Scientist: How does a small helical binder grip a surface where exposed prolines and hydrophobic side chains sit among polar backbone groups? That is the problem at this site on a SnoaL-like domain-containing protein from Actinomycetes.

The target is: MSDTRAADVAAIRAVLAESYRAWEAGDATAMVADYTEDATAILPGSLRDGREAVRASMDLAFAGPLKSTSTWNRTLGIRFLGRDAALVVNESGILFGGASEVPDAHKVYATWVLEKRDGRWLIAAYHNSPMHLPTA

The starting minibinder is: GMTREELIEFTRDAAIETGDSDDPLEKQISFYGFQALVALADGSPLAEEYARRLFEALERLERRR

Predicted starting complex, target first:
């Protein structure tokens, strides 16, 4: 891996890790600090269209349903799409009440799209899908 | 019926309490409870559908006894 590419991987990992730390702090503003203004986040049945839409949604979530939670994240791969774009694929989940493991029923696969603007890697998109579906 | 806050608490509890179960029906309860909770957090209209599926799975569990 070239020195430039290794620096990009490190910067990308740091951007995502900072977002995870902000989640645990319940700080929606810090969580989206490295999002592009027009970033999107997609979850089942939901499109958050823009950085402010993501911030507002997470702020409400941290005040109620997702209060005092953290996330578990395991990177499966980082793939570059030219010089200034990358895809990150993670396994992820939400940790409730100090739990050490995410139940399989709650795990997702997640794709993050990042772009490099003016030497900074920013989150342009997030999309997840449940890892396991219940059987009939 | 249930208030939004009551539904949030119920779906959270259902998802967490059944999260480690190997029982197929409890796996459904955990999945739909969690999806309902996330949909409630997001204000998604899918919250009603996921809650309906959660309650159906709970009723099936009760009938099994």
């Amino acid at each position: 891996m070239s020195d430039t590419r290794a620096a990009d991987v490190a910067a990308i990992r740091a951007v995502l890790a900072e977002s995870y730390r902000a989640w645990e702090a319940g700080d929606a503003t810090a969580m989206v600090a490295d999002y592009t203004e027009d970033a999107t986040a997609i979850l089942p049945g939901s499109l958050r269209d823009g950085r402010e839409a993501v911030r507002a949604s997470m702020d409400l979530a941290f005040a109620g349903p997702l209060k005092s939670t953290s996330t578990w994240n395991r990177t499966l791969g980082i793939r570059f799409l030219g010089r200034d774009a990358a895809l990150v694929v993670n396994e992820s989940g939400i940790l409730f009440g100090g739990a050490s493991e995410v139940p399989d029923a709650h795990k997702v696969y997640a794709t993050w799209v990042l772009e490099k603007r003016d030497g900074r890697w920013l989150i342009a998109a997030y999309h997840n899908s449940p890892m396991h579906l219940p059987t009939a | 019926g249930m208030t939004r806050e009551e539904l949030i608490e119920f779906t959270r509890d259902a998802a967490i309490e059944t999260g480690d179960s190997d029982d197929p029906l409890e796996k459904q309860i955990s999945f739909y409870g969690f999806q309902a909770l996330v949909a409630l957090a997001d204000g998604s209209p899918l919250a009603e559908e996921y809650a309906r599926r959660l309650f159906e799975a709970l009723e099936r569990l009760e009938r099994r006894r």

Colleague: It needs to combine packing with hydrogen bonds. All structures and binding effects here are computed, not measured. Each candidate mutates the template, the best binder so far, and is compared with it.

Scientist: What happens with isoleucine 16 to lysine, serine 30 to threonine, phenylalanine 31 to isoleucine and tyrosine 32 to phenylalanine?

Colleague: Predicted affinity falls sharply. The original residues touch target Phe96, His106 and the loop around Pro134. The candidate cannot be placed reliably, so its contacts are unknown and no single mutation takes the blame.

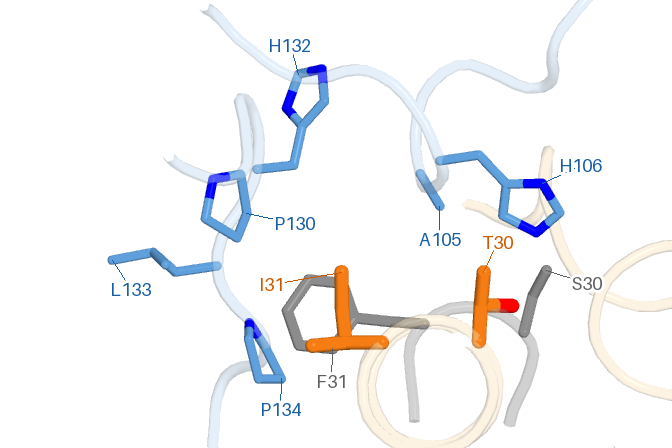
Phenylalanine 31 to isoleucine and serine 30 to threonine, with old side chains gray, new ones orange and target residues, including His106 and Pro134, blue. Throughout, dashed lines are the polar contacts of just the one model drawn; the discussion ignores those that don't recur across predictions.

Scientist: And isoleucine 8 to proline, phenylalanine 31 to tyrosine, phenylalanine 34 to tryptophan and glutamine 35 to tyrosine?

Colleague: This ranks far lower, again without a trustworthy structure. Proline may disrupt the first helix where Ile8 meets target Pro65, and larger rings may crowd the interface, but these effects are not separated.

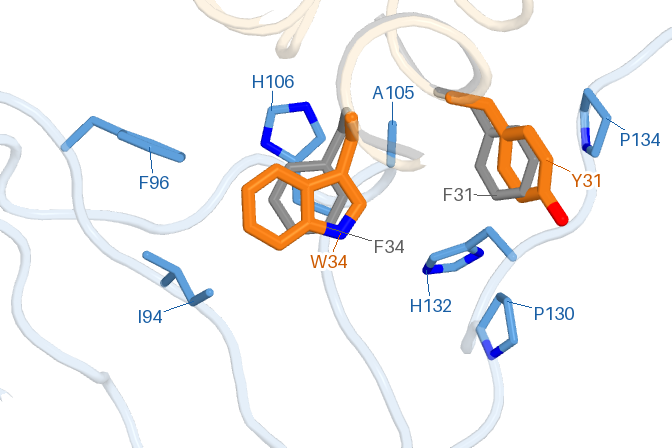
Phenylalanine 31 to tyrosine and phenylalanine 34 to tryptophan, near target Phe96, His106 and Pro134.

Scientist: What about phenylalanine 31 to leucine alone?

Colleague: It is predicted to weaken binding greatly. From the second helix, Phe31 reaches target Ala105, Pro130, Leu133 and Pro134; leucine keeps only Leu133 and Pro134. Hydrophobicity alone seems insufficient without a broad ring to span the patch.

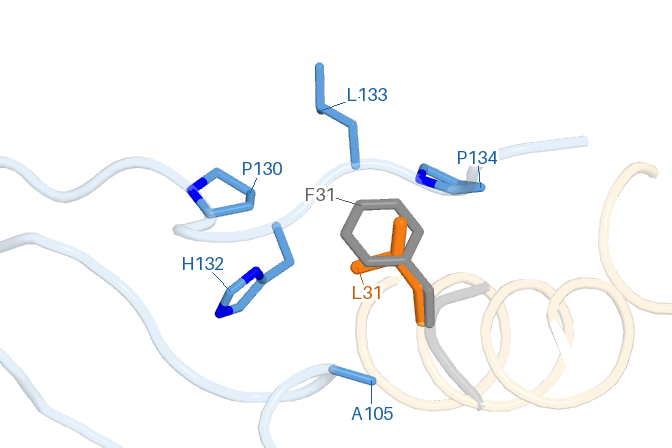
Phenylalanine 31 to leucine, beside target Ala105, Pro130, Leu133 and Pro134.

Scientist: How does alanine 15 to leucine fare?

Colleague: It comes out behind in the prediction. Ala15, in the first helix, grazes target His106, while leucine rests against both Phe96 and His106. The added contact does not explain the loss.

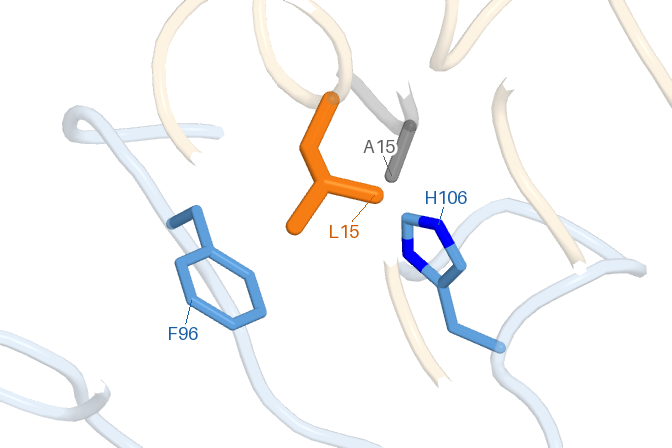
Alanine 15 to leucine, near target Phe96 and His106.

Scientist: And leucine 46 to tyrosine, in the third helix?

Colleague: Predicted affinity decreases. Either side chain lies against target Gly45, so the larger, more polar ring finds no new partner, though why it does worse is unclear.

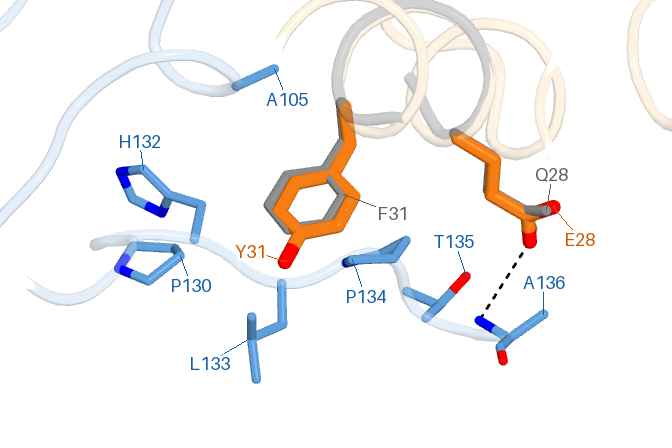
Leucine 46 to tyrosine, beside target Pro44 and Gly45.

Scientist: What of glutamine 28 to glutamate, phenylalanine 31 to tyrosine, alanine 51 to leucine and alanine 57 to arginine?

Colleague: The candidate ranks much lower. Glu28 loses a hydrogen bond to the target's Thr135 backbone, and Tyr31 misses target Ala105. Binder positions 51 and 57 make no lasting contact. Tyrosine's hydroxyl may suit this patch poorly, but its effect is not isolated.

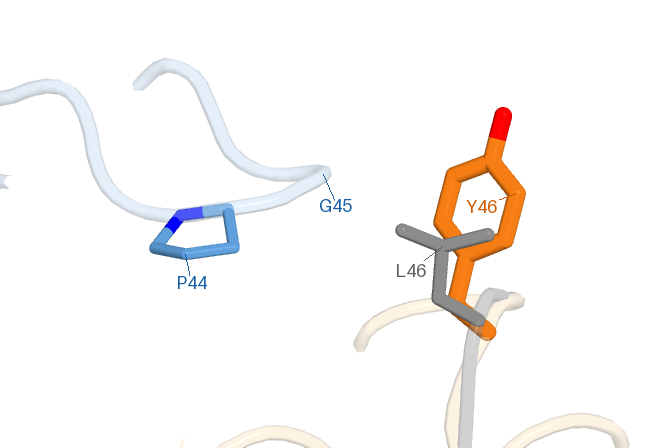
Phenylalanine 31 to tyrosine and glutamine 28 to glutamate, near target Ala105, Pro134 and Thr135.

Scientist: What does serine 30 to glutamate do?

Colleague: Predicted affinity falls steeply. Binder Ser30 hydrogen-bonds to target His106 through both backbone and side chain. Glutamate loses those bonds and only brushes Ala105 and His106, suggesting that a short hydroxyl fits where a long carboxylate cannot.

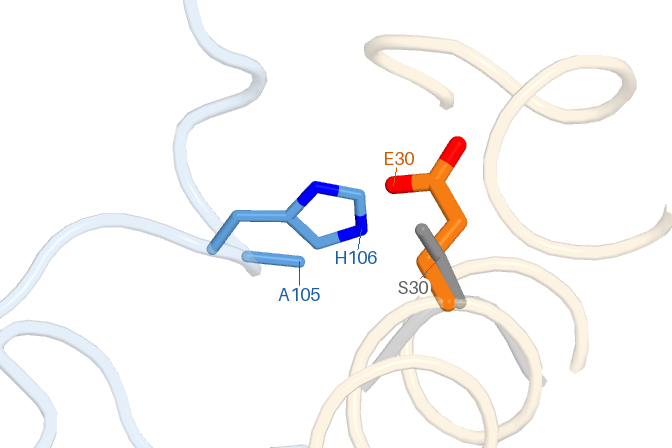
Serine 30 to glutamate, beside target Ala105 and His106.

Scientist: And glutamine 35 to arginine?

Colleague: It ranks higher and becomes the template. In the second helix, Gln35 skims target Pro44 and Pro130; the longer arginine also reaches Val108, still lightly. The binder's Ala15 backbone gains a hydrogen bond to target His106, so the benefit may be indirect.

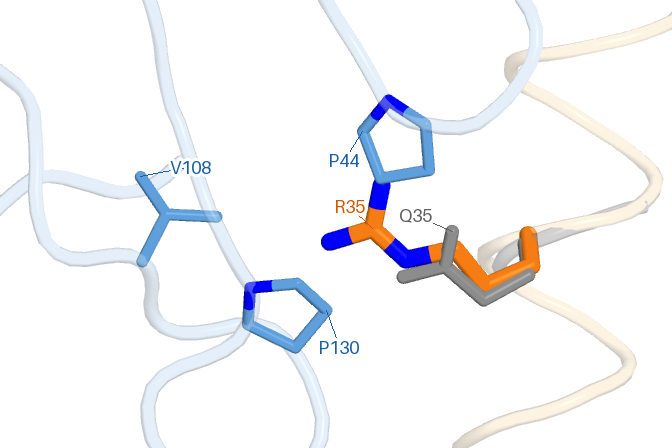
Glutamine 35 to arginine, near target Pro44, Val108 and Pro130.

Scientist: How about arginine 35 to tryptophan?

Colleague: That is predicted to weaken binding. Tryptophan packs against target Pro44, Val108 and Pro130, which arginine only grazes. Contacts therefore do not explain the result, although a flexible, charged side chain may suit this spot better.

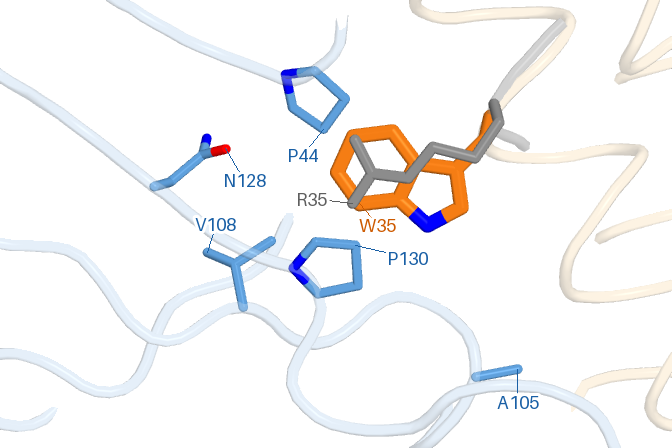
Arginine 35 to tryptophan, near target Pro44, Val108 and Pro130.

Scientist: What follows from threonine 11 to valine, phenylalanine 31 to arginine, aspartate 42 to serine and alanine 57 to arginine?

Colleague: The candidate comes out far behind in the prediction. Arg31 loses the ring's contacts with target Pro130 and Leu133, and Ser42 loses the salt bridge to target Arg48. Val11 stays off the target, and Arg57 scarcely reaches it. Charge in the hydrophobic patch is a plausible but unproven cause.

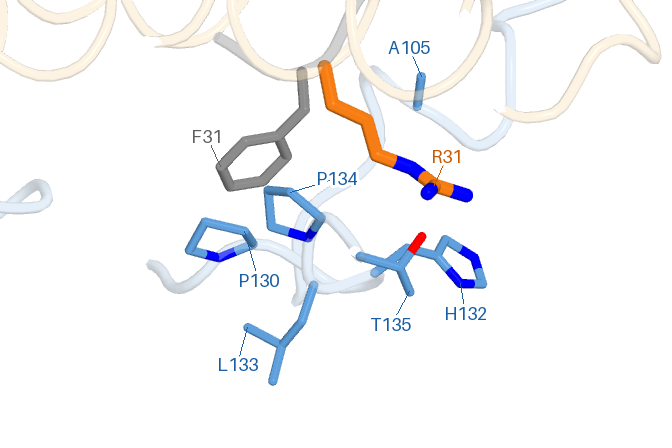
Phenylalanine 31 to arginine, beside target Ala105, Pro130, Leu133 and Pro134.

Scientist: And phenylalanine 34 to glutamine?

Colleague: Predicted affinity decreases greatly. Phe34, in the second helix, covers target Ile94, Phe96 and His106. Glutamine retains only His106, and binder Leu37 loses target Pro65. A polar amide seems a poor cover for this hydrophobic surface.

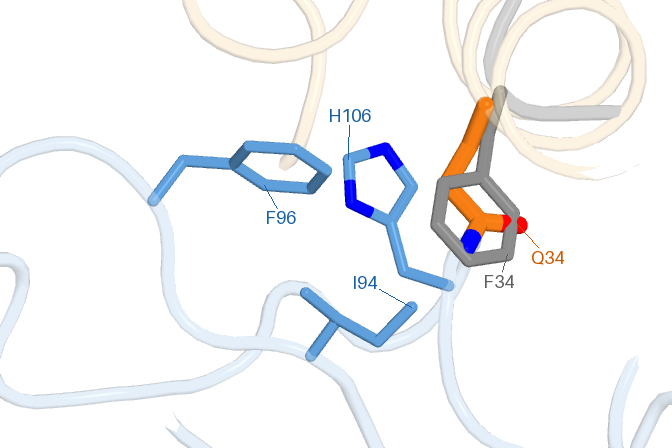
Phenylalanine 34 to glutamine, near target Ile94, Phe96 and His106.

Scientist: What about alanine 15 to arginine, isoleucine 16 to histidine, arginine 35 to alanine and aspartate 42 to asparagine?

Colleague: Together they rank far lower. Arg15 gains packing against target Phe96 and His106, but binder positions 16 and 35 disengage. Neutral Asn42 offers target Arg48 a hydrogen bond in place of the salt bridge. Any of these could contribute.

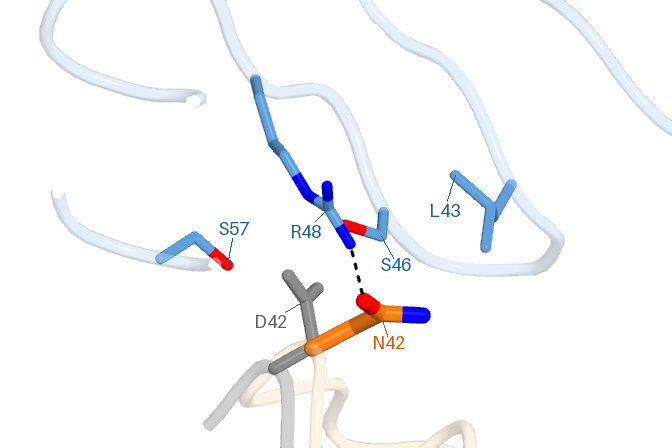
Aspartate 42 to asparagine, near target Ser46, Arg48 and Ser57.

Scientist: And aspartate 42 to serine alone?

Colleague: Predicted affinity is about unchanged, and the template stays. Aspartate bonds with target Ser46, Ser57 and Arg48; serine holds only Ser46, through its own backbone. The salt bridge appears dispensable, pointing to other mutations in the earlier candidate containing Ser42.

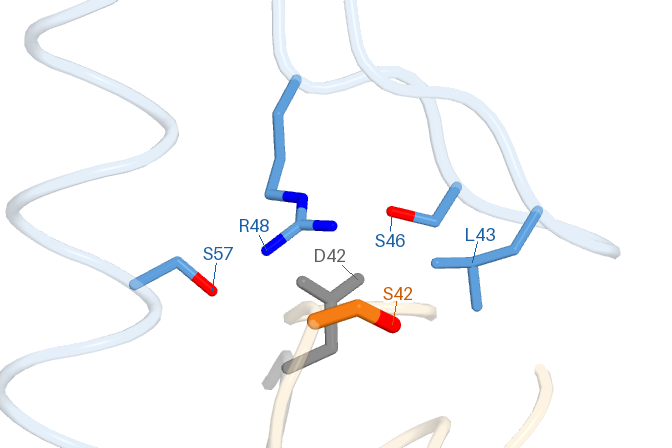
Aspartate 42 to serine, near target Ser46, Arg48 and Ser57.

Scientist: How does phenylalanine 31 to tryptophan fare?

Colleague: It is predicted to strengthen binding and joins Arg35 in the template. Tryptophan keeps the contacts with target Ala105, Pro130, Leu133 and Pro134 and adds a hydrogen bond to the His132 backbone. Its indole probably helps by pairing a broad ring with an NH donor. Binder Arg35 also settles against target Pro130.

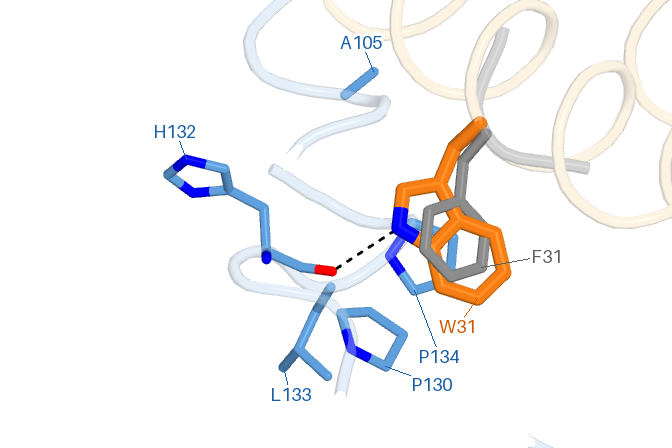
Phenylalanine 31 to tryptophan, beside target Pro130, His132 and Pro134.

Scientist: What does glutamine 28 to glutamate do by itself?

Colleague: It ranks about level and is not kept. Glutamate still rests on target Pro134, trading a hydrogen bond to that residue's backbone for packing against Thr135, apparently an even exchange.

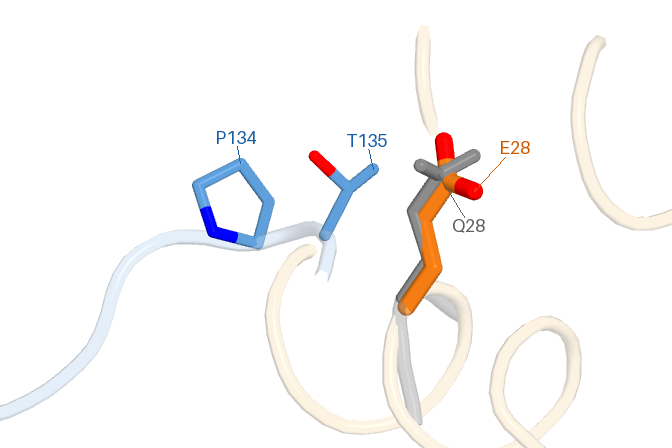
Glutamine 28 to glutamate, beside target Pro134 and Thr135.

Scientist: And threonine 11 to valine, glutamine 28 to glutamate, glycine 33 to alanine and leucine 37 to valine?

Colleague: Predicted affinity rises, and all four enter the template. Val37 keeps leucine's contacts with target Pro65 and Phe96, Glu28 repeats its exchange, and binder Arg12 gains a hydrogen bond to the target's Lys67 backbone. Val11 and Ala33 make no lasting target contact but may stabilize the binder, since valine is more hydrophobic than threonine and alanine favors helices more than glycine. No mutation earns individual credit.

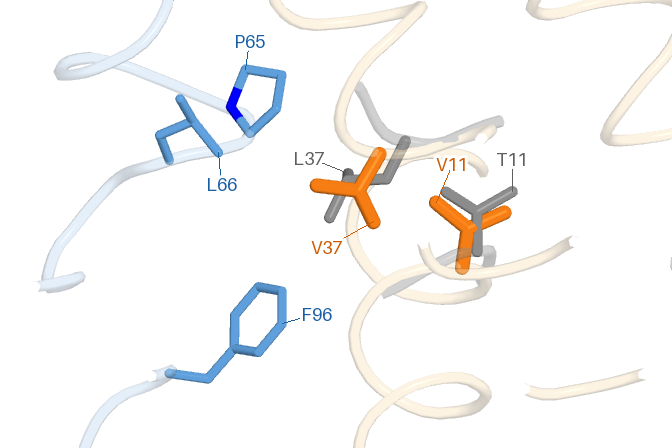
Leucine 37 to valine and threonine 11 to valine, with target Pro65, Leu66 and Phe96.

Scientist: Which design is best overall?

Colleague: That candidate, which carries Val11, Glu28, Trp31, Ala33, Arg35 and Val37 and ranks far higher than the start.

Its sequence is: GMTREELIEFVRDAAIETGDSDDPLEKEISWYAFRAVVALADGSPLAEEYARRLFEALERLERRR

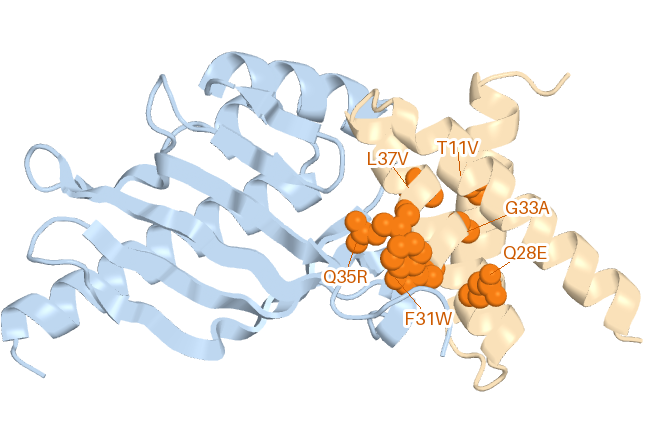
The final complex, with the target pale blue, the binder pale orange and side chains that differ from the start as orange spheres.

Scientist: So what does this target want from a binder?

Colleague: The predictions favor aromatic anchors on the second helix: Trp31 against the target loop from Pro130 to Pro134, and Phe34 over target Ile94 and Phe96. They also favor a small hydrogen-bonding Ser30 beside target His106, and arginine over glutamine or tryptophan at binder position 35. Elsewhere on the binder, position 28 accepts glutamine or glutamate, and 42 accepts aspartate or serine. The predictions argue against leucine at 15 and tyrosine at 46, and most strongly against giving up either aromatic anchor or putting glutamate at 30.